User: The target is a thioesterase domain-containing protein from Alphaproteobacteria. Its site combines a helical stretch with nearby strands and loops, and the binder is an antibody Fv.

Target sequence: MEHDLIKAGWSLEPDDGFIGHVGGLWHRTLDGQPQFAFVALPIHANRNGWVHGGMLMTFMDRGLGQTARLSAGAVRGATISLNHQFLAPVKIGDFVEMTPCVTKMSSRMVFMSAIASVADNPVLSAQGVWRVSHSKS

Starting binder: VH: EVQLQQSGAELARPGASVKLSCKASGYTLTQRGIQWVKQRPGQGLEWIGAIFFGGSFTRYIQNFKGKATLTADKSSSTAYMQLSSLASEDSAVYYCARQSEDFFSQSLHYWGQGTSVTVSS VL: DIVMTQSPASLSMAIGEKVTIRCITSTDVDRKLNWYQQKPGEPPKLLISEATSLHPGVPSRFSSSGYGTDFVFTIENMLSEDVADYYCLQSFINPYTFGGGTKLEIK

Predicted starting complex, target first:
């Protein structure tokens, strides 16, 4: 699994905090555009054996937030709002991926959207706003 | 393939202004920002600032606020840097640069050939 | 702004020797530390990104290590073509900042 992901151009982002504790996130660049993914692990399961909605929200927040910050020129940022629509259950073993979209950017705010999918089937839709900082220069 | 073509050498008097250009090809200007770097003769590299989304967002290092003004023209895929109130310390080679193809690497991979600015009394 | 302290400012090495250049950042830049080579009359050339990742086409005698605030750039077995100026750059957060540079010469 991991070897096949690296062969396909995915990189696992090192993280010794919360994201690392939940198994880490994969990213890659395809045709100049960022993509993110995670592998659904047993630690992500809810009581029904499906991937917990909180993990899916964590995935979207990290992926969309990093894209917003880097698109604005590697600035600091914070999530203002992030809405999710859960479209289908995700099972352990699924490979969940998404391609962030910047819908609008100003000097202080970045508006983001994305659909997360398993094998091209949508499982989650999200829209959010990040405040980006000009501070500390 | 990404290429950055810079305008030709400038000779200016103290107190004048010059406007340097950086024409981008091989990508859409709104996809990646253009960054500007100064190098005085025999000196190191100094990051000036960057312009993103074809002019929607700019950043400057403190020393260049008020000295440099970054703009862009999406229709011609050209970024501009205007240097105002020229003095001898503004004599330098000025580079434009763009980050690498990898979105997550913020390294400056693509560079223009540089534009020499000479300020003489 | 993040202050970059690069050392040494100049270095004379014999062919075949190991070159070591250090870059210290005033705050944590994670892995967002890059190394450039510049020859006279040319723009800088990217050698290493993300602290340790060799840019495609760069010879394997070049390497770098470090994380956070302390980074080391190395040339194993120096060649005459390695005579150049070398710079580190943090790309962790705007404004980006360069180190002061290292002039590498043949002894």
């Amino acid at each position: 699994m991991e070897h096949d992901l690296i062969k396909a151009g995915w990189s696992l982002e090192p993280d010794d905090g919360f994201i690392g504790h939940v198994g880490g996130l994969w990213h890659r660049t395809l045709d100049g555009q960022p993509q993110f993914a995670f592998v659904a692990l047993p630690i992500h399961a809810n009581r029904n054996g499906w991937v917990h909605g909180g993990m899916l929200m964590t995935f979207m927040d990290r992926g969309l937030g990093q894209t917003a910050r880097l698109s604005a020129g590697a600035v600091r940022g914070a999530t203002i709002s992030l809405n999710h629509q859960f479209l289908a259950p995700v099972k352990i073993g699924d490979f969940v991926e998404m391609t962030p979209c910047v819908t609008k950017m100003s000097s202080r705010m970045v508006f983001m959207s994305a659909i997360a999918s398993v094998a091209d089937n949508p499982v989650l839709s999200a829209q959010g706003v990040w405040r980006v900082s000009h501070s500390k220069s | 393939e990404v290429q950055l073509q810079q305008s030709g050498a400038e000779l200016a008097r103290p107190g004048a202004s010059v406007k340097l250009s950086c024409k981008a090809s091989g990508y859409t200007l709104t996809q990646r920002g253009i960054q500007w770097v100064k190098q005085r003769p025999g000196q190191g590299l100094e990051w000036i600032g960057a312009i993103f989304f074809g002019g929607s967002f700019t950043r400057y290092i403190q020393n260049f606020k008020g000295k440099a003004t970054l703009t862009a023209d999406k229709s011609s895929s050209t970024a501009y840097m205007q240097l105002s109130s020229l003095a001898s310390e503004d004599s330098a080679v000025y580079y434009c640069a763009r980050q690498s193809e990898d979105f997550f690497s913020q390294s400056l991979h693509y560079w223009g050939q540089g534009t020499s600015v000479t300020v003489s009394s | 702004d993040i202050v970059m302290t690069q050392s040494p400012a100049s270095l004379s090495m014999a062919i075949g020797e190991k070159v070591t250049i250090r870059c210290i950042t005033s705050t944590d830049v994670d892995r967002k530390l890059n190394w450039y080579q510049q020859k006279p009359g040319e723009p800088p050339k990217l050698l290493i990104s993300e602290a340790t990742s060799l840019h495609p086409g760069v010879p394997s005698r070049f390497s770098s290590s470090g994380y956070g605030t302390d980074f080391v750039f190395t040339i194993e077995n120096m060649l005459s073509e390695d005579v150049a100026d070398y710079y580190c750059l943090q790309s962790f957060i705007n404004p980006y900042t360069f180190g002061g540079g290292t002039k590498l010469e043949i002894k």

How do they meet?

Reply: Every structure and binding effect here is computed rather than measured. HC and LC mark the binder's heavy and light chains, each numbered sequentially.

In CDR-H3, HC Phe103 lies against target Pro34, Thr67 and Leu70, and HC Phe104 against a patch including target His27 and Phe36. HC Asp102 and the HC Phe103 backbone hydrogen-bond to target Thr29, while HC Arg32 bonds to the backbone of target Gly32. CDR-H2 presents HC Phe52, Phe53 and Phe57, and CDR-L3 meets the target around Ala74 and Val75.

User: Is the HC G33A mutant a weaker or stronger partner for the target?

Reply: Stronger, the prediction suggests, so it becomes the running best. Neither glycine nor alanine at this CDR-H1 position holds a target contact, but the pose shifts. HC Phe52 gains target Ala72, HC Phe53 trades target Ser71 for Val102, and HC Phe103 picks up that serine. Contacts from HC Phe104 to target Gln66 and LC Ile93 to target Arg76 disappear. The added methyl may act indirectly, by settling the loops differently.

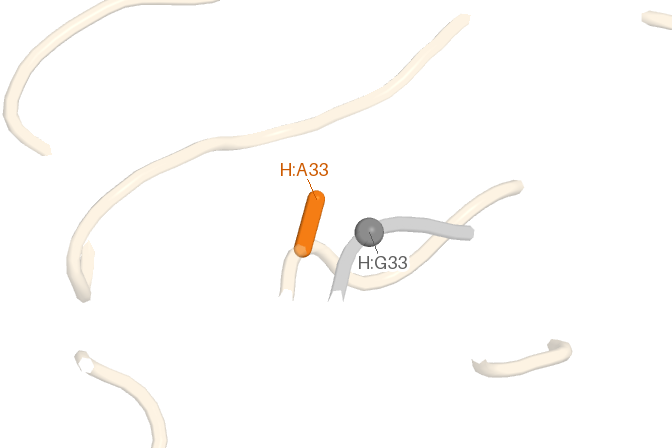
HC G33A is shown with the old side chain gray and the new one orange; target residues, blue in close-ups, are too distant to appear. The close-ups each come from a single predicted structure, whose polar contacts are dashed; the discussion ignores those that don't recur across predictions.

User: If HC G54N/Q106L went into the binder, would the complex be more or less stable?

Reply: Much less stable, by prediction. In CDR-H2, HC Gly54 has no lasting contact, and asparagine only grazes target Met105. In CDR-H3, leucine at HC 106 meets target Leu70 as glutamine does. These contacts do not explain the drop or single out either substitution.

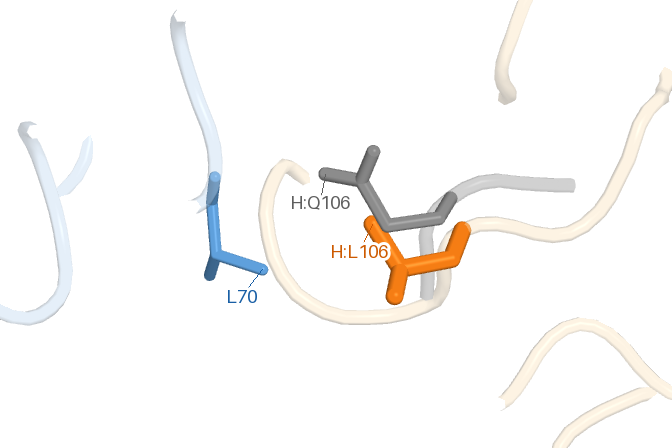
HC Q106L is shown beside target Leu70.

User: Would you expect HC S105L/LC I93V to destabilise the complex?

Reply: No, it is predicted to be stabilised, and both substitutions join HC G33A in the running best. HC 105, in CDR-H3, makes no consistent contact as serine or leucine. In CDR-L3, the shorter LC Val93 keeps isoleucine's contacts with target Val75 and His134 but gives up Ser135. LC Asn94 also loses its hydrogen bond to the target Gly73 backbone. The contacts leave the gain unexplained, and neither substitution can take the credit alone.

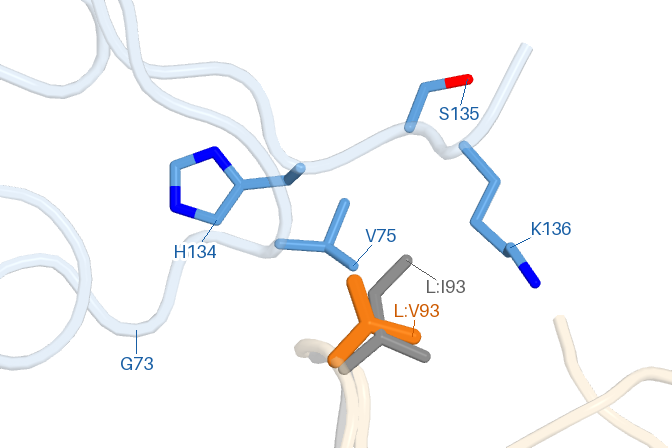
LC I93V is shown with target Gly73, Val75, His134, Ser135 and Lys136.

User: Is HC L29N bad news for binding?

Reply: Yes, very bad news for predicted binding. HC Leu29, in CDR-H1, has no regular target partner, whereas asparagine touches target Gly32 and hydrogen-bonds to its backbone. HC Thr28 also gains a bond to the target Asp31 backbone. However, HC Arg32 loses its bond to target Gly32, and HC Phe53 leaves target Val102 and Met105. A hydrophobic residue here commonly anchors CDR-H1 in the antibody core, so the new bonds may come at the cost of loop shape.

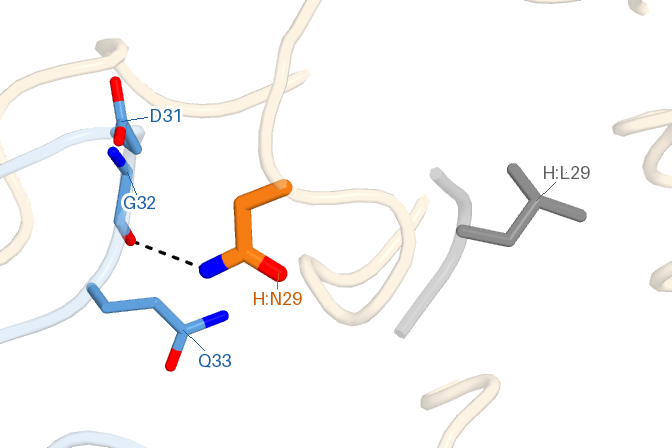
HC L29N is shown near target Asp31, Gly32 and Gln33, with the old binder laid onto the new pose.

User: Does HC G54N/LC V29I make a weaker or stronger partner?

Reply: Weaker, it appears from the prediction. Neither HC 54 nor LC 29, in CDR-L1, steadily engages the target before or after. Elsewhere, HC Phe52 moves from target Gly73 to Ser71 and Met105, HC Phe53 loses target Val102 and Met105, and LC Val93 gains target Ala74. The rearranged CDR-H2 rings may account for the loss.

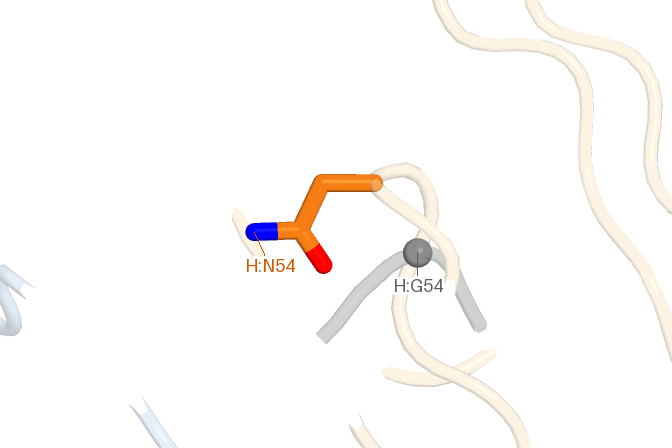
HC G54N is shown, with no target residue near enough to draw.

User: With HC G54N/E101P, would the complex be more or less stable?

Reply: Far less stable, as modelled. HC 54 still lacks a steady contact, and HC 101, in CDR-H3, only brushes target Thr29 and Gly32 as either residue. LC Asn94 gains a backbone bond with target Gly73, but HC Arg32 loses its bond to target Gly32, HC Phe52 leaves target Gly73, and HC Phe57 leaves target Ala72. Proline restricts the backbone and might distort its loop, though its share is not isolated.

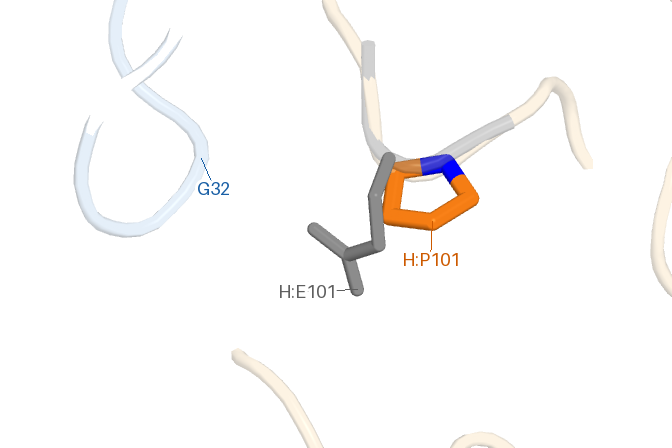
HC E101P is shown beside target Gly32.

User: Would you expect HC G54N alone to destabilise the complex?

Reply: Yes, a large destabilisation is predicted. Neither residue holds a target contact, yet the neighbours change. HC Phe52 trades target Gly73 for Ser71, HC Phe53 loses target Met105, and HC Phe57 loses target Ala72. New contacts from LC Val93 to target Ala74 and LC Asn94 to target Gly73 apparently do not compensate. Glycine's small size and backbone freedom probably let CDR-H2 turn in a way that positions its rings.

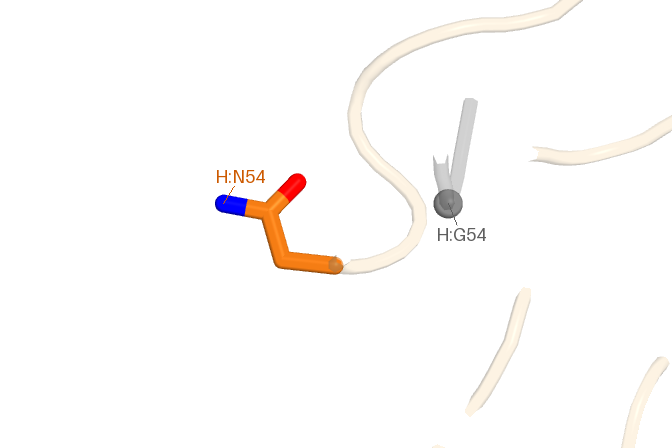
HC G54N is shown without target residues, as none lies close enough.

User: Is LC F92Y bad news for binding?

Reply: No, it is predicted to be neither good nor bad, so the running best keeps phenylalanine. Either ring at this CDR-L3 position rests against target Val75 and Lys136, and the added hydroxyl finds no new target partner.

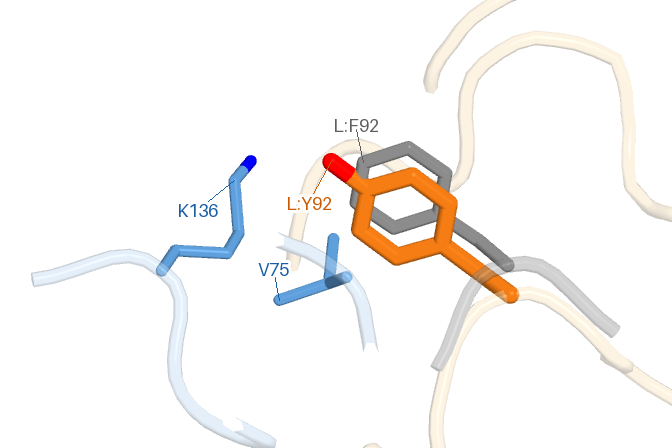
LC F92Y is shown with target Val75 and Lys136.

User: Is the HC Q31N/G54N mutant a weaker or stronger partner?

Reply: Weaker, by prediction. HC Gln31, in CDR-H1, only skims target Asp31 and Gln33, while the shorter asparagine hydrogen-bonds to the target Gly32 backbone. HC Asn54 now reaches target Met105, which glycine does not. Both positions gain contacts, but these plausibly fail to repay the cost of losing glycine.

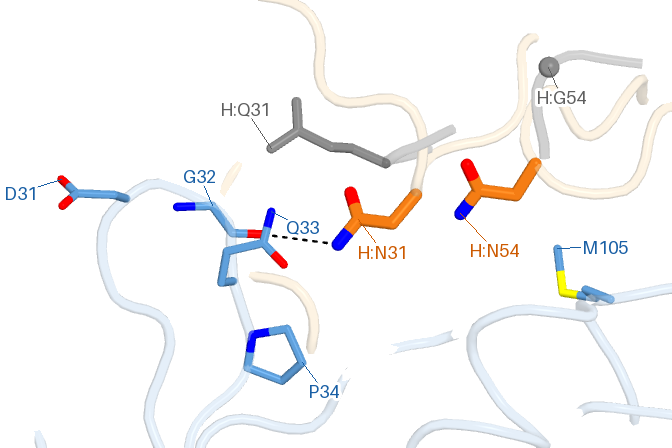
HC Q31N/G54N is shown with target Asp31, Gly32, Gln33, Pro34 and Met105.

User: If HC L29N/G54N went in, would the complex be more or less stable?

Reply: It is computed to be much less stable. Unlike leucine, HC Asn29 touches target Gly32, while HC 54 remains without a steady partner. HC Phe52 exchanges target Ala72 and Gly73 for Met105, HC Phe53 loses target Val102, and HC Arg59 gains a hydrogen bond to target His134. Each substitution is unfavourable alone, and neither rescues the other.

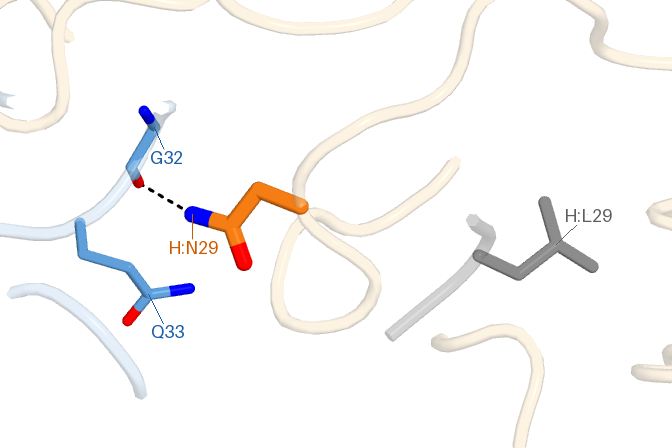
HC L29N is shown near target Gly32 and Gln33, with the old binder superimposed on the new pose.

User: Would you expect HC F57S to destabilise the complex?

Reply: Yes, destabilisation is expected. In CDR-H2, HC Phe57 spans target Ala72, Met105, Ser106 and Ser107, and serine retains only Met105. HC Ser56 also settles against that methionine, but small polar side chains probably cannot replace the ring's broad surface.

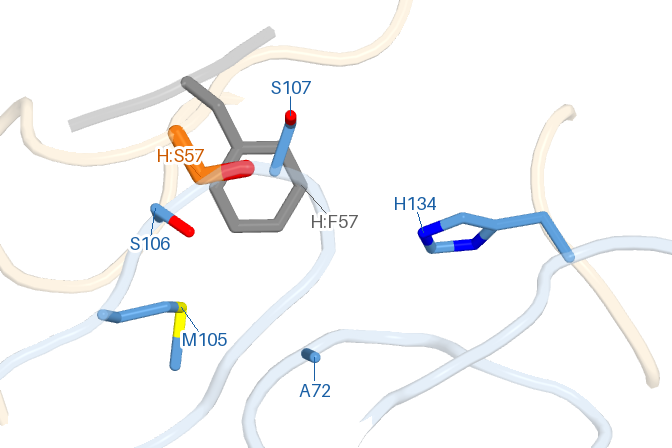
HC F57S is shown with target Ala72, Met105, Ser106, Ser107 and His134.

User: Is HC S56N bad news for binding?

Reply: Yes, predicted binding is far worse. HC Ser56, in CDR-H2, only grazes target Met105, and asparagine keeps no contact. HC Phe52, Phe57 and Phe103 lose target Gly73, Ala72 and Ser71 respectively, although LC Asn94 gains a backbone bond with target Gly73. Such widespread changes suggest that serine helps shape the loop.

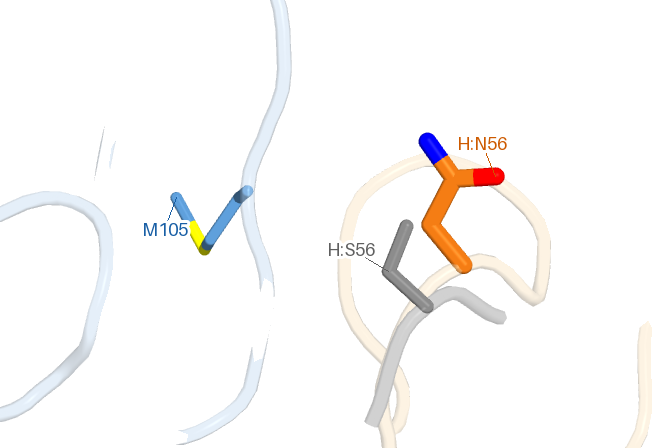
HC S56N is shown beside target Met105.

User: Does HC G54N/LC F92Y give a weaker or stronger partner?

Reply: Weaker, as modelled. HC 54 has no lasting contact either way, and LC Tyr92 keeps phenylalanine's partners, target Val75 and Lys136. HC Phe103 loses target Ser71. Given how each substitution fares alone, HC G54N is the likelier cause.

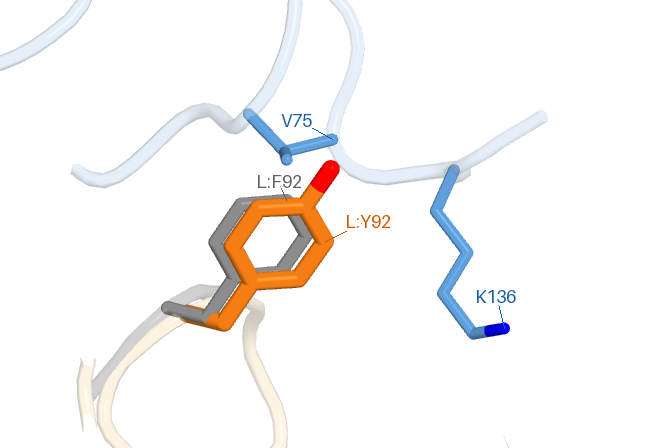
LC F92Y is shown next to target Val75 and Lys136.

User: With HC S56G, would the complex be more or less stable?

Reply: Far less stable, the prediction says. Serine's light touch on target Met105 disappears, and HC Phe103 loses target Ser71. Since both larger asparagine and smaller glycine fare badly, serine's particular size and hydroxyl may support the loop, though the target contacts alone do not explain so large a drop.

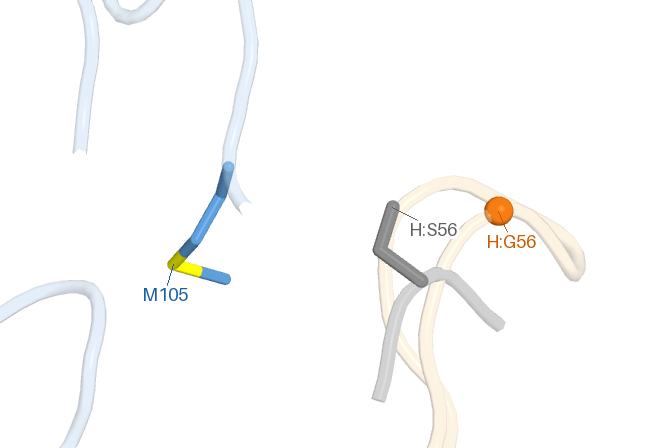
HC S56G is shown beside target Met105.

User: Which design is best overall?

Reply: The one carrying HC G33A/HC S105L/LC I93V. It is predicted to bind better than the start, and its interface is modelled with confidence.

Final binder: VH: EVQLQQSGAELARPGASVKLSCKASGYTLTQRAIQWVKQRPGQGLEWIGAIFFGGSFTRYIQNFKGKATLTADKSSSTAYMQLSSLASEDSAVYYCARQSEDFFLQSLHYWGQGTSVTVSS VL: DIVMTQSPASLSMAIGEKVTIRCITSTDVDRKLNWYQQKPGEPPKLLISEATSLHPGVPSRFSSSGYGTDFVFTIENMLSEDVADYYCLQSFVNPYTFGGGTKLEIK

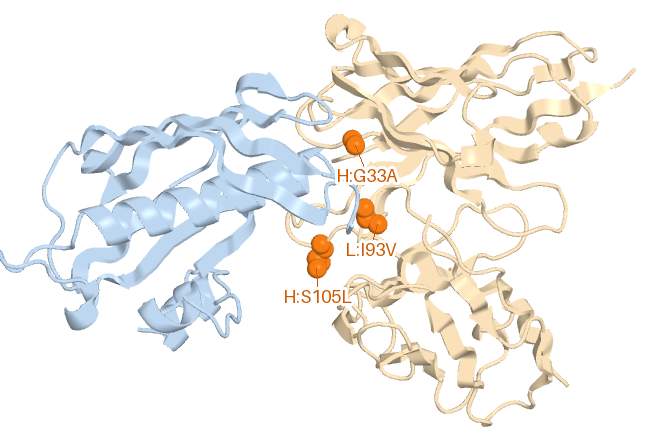
The whole final complex is shown with the target pale blue, the binder pale orange and the side chains that differ from the start as orange spheres.

User: What does this target want from a binder?

Reply: The predictions favour a largely aromatic interface. HC Phe103 and Phe104 cover the patch around target Pro34 and Leu70, with HC Gln106 alongside. HC Phe52 meets target Ala72 and Gly73, while HC Phe53 and Phe57 cover target Val102 through Ser107. Among these rings, only HC Phe57 is tested by substitution. Hydrogen bonds tie HC Arg32 to target Gly32, and HC Asp102 and the HC Phe103 backbone to target Thr29.

Around target Val75, His134 and Lys136, the predictions accept phenylalanine or tyrosine at LC 92, with further contacts from LC Asp28 and HC Arg59. They favour valine at LC 93 paired with leucine at HC 105.

Behind the contacts, they favour alanine at HC 33, leucine at HC 29, glycine at HC 54 and serine at HC 56. They argue against serine at HC 57, glycine at HC 56, and asparagine at HC 29, 54 or 56, even where it adds a target contact.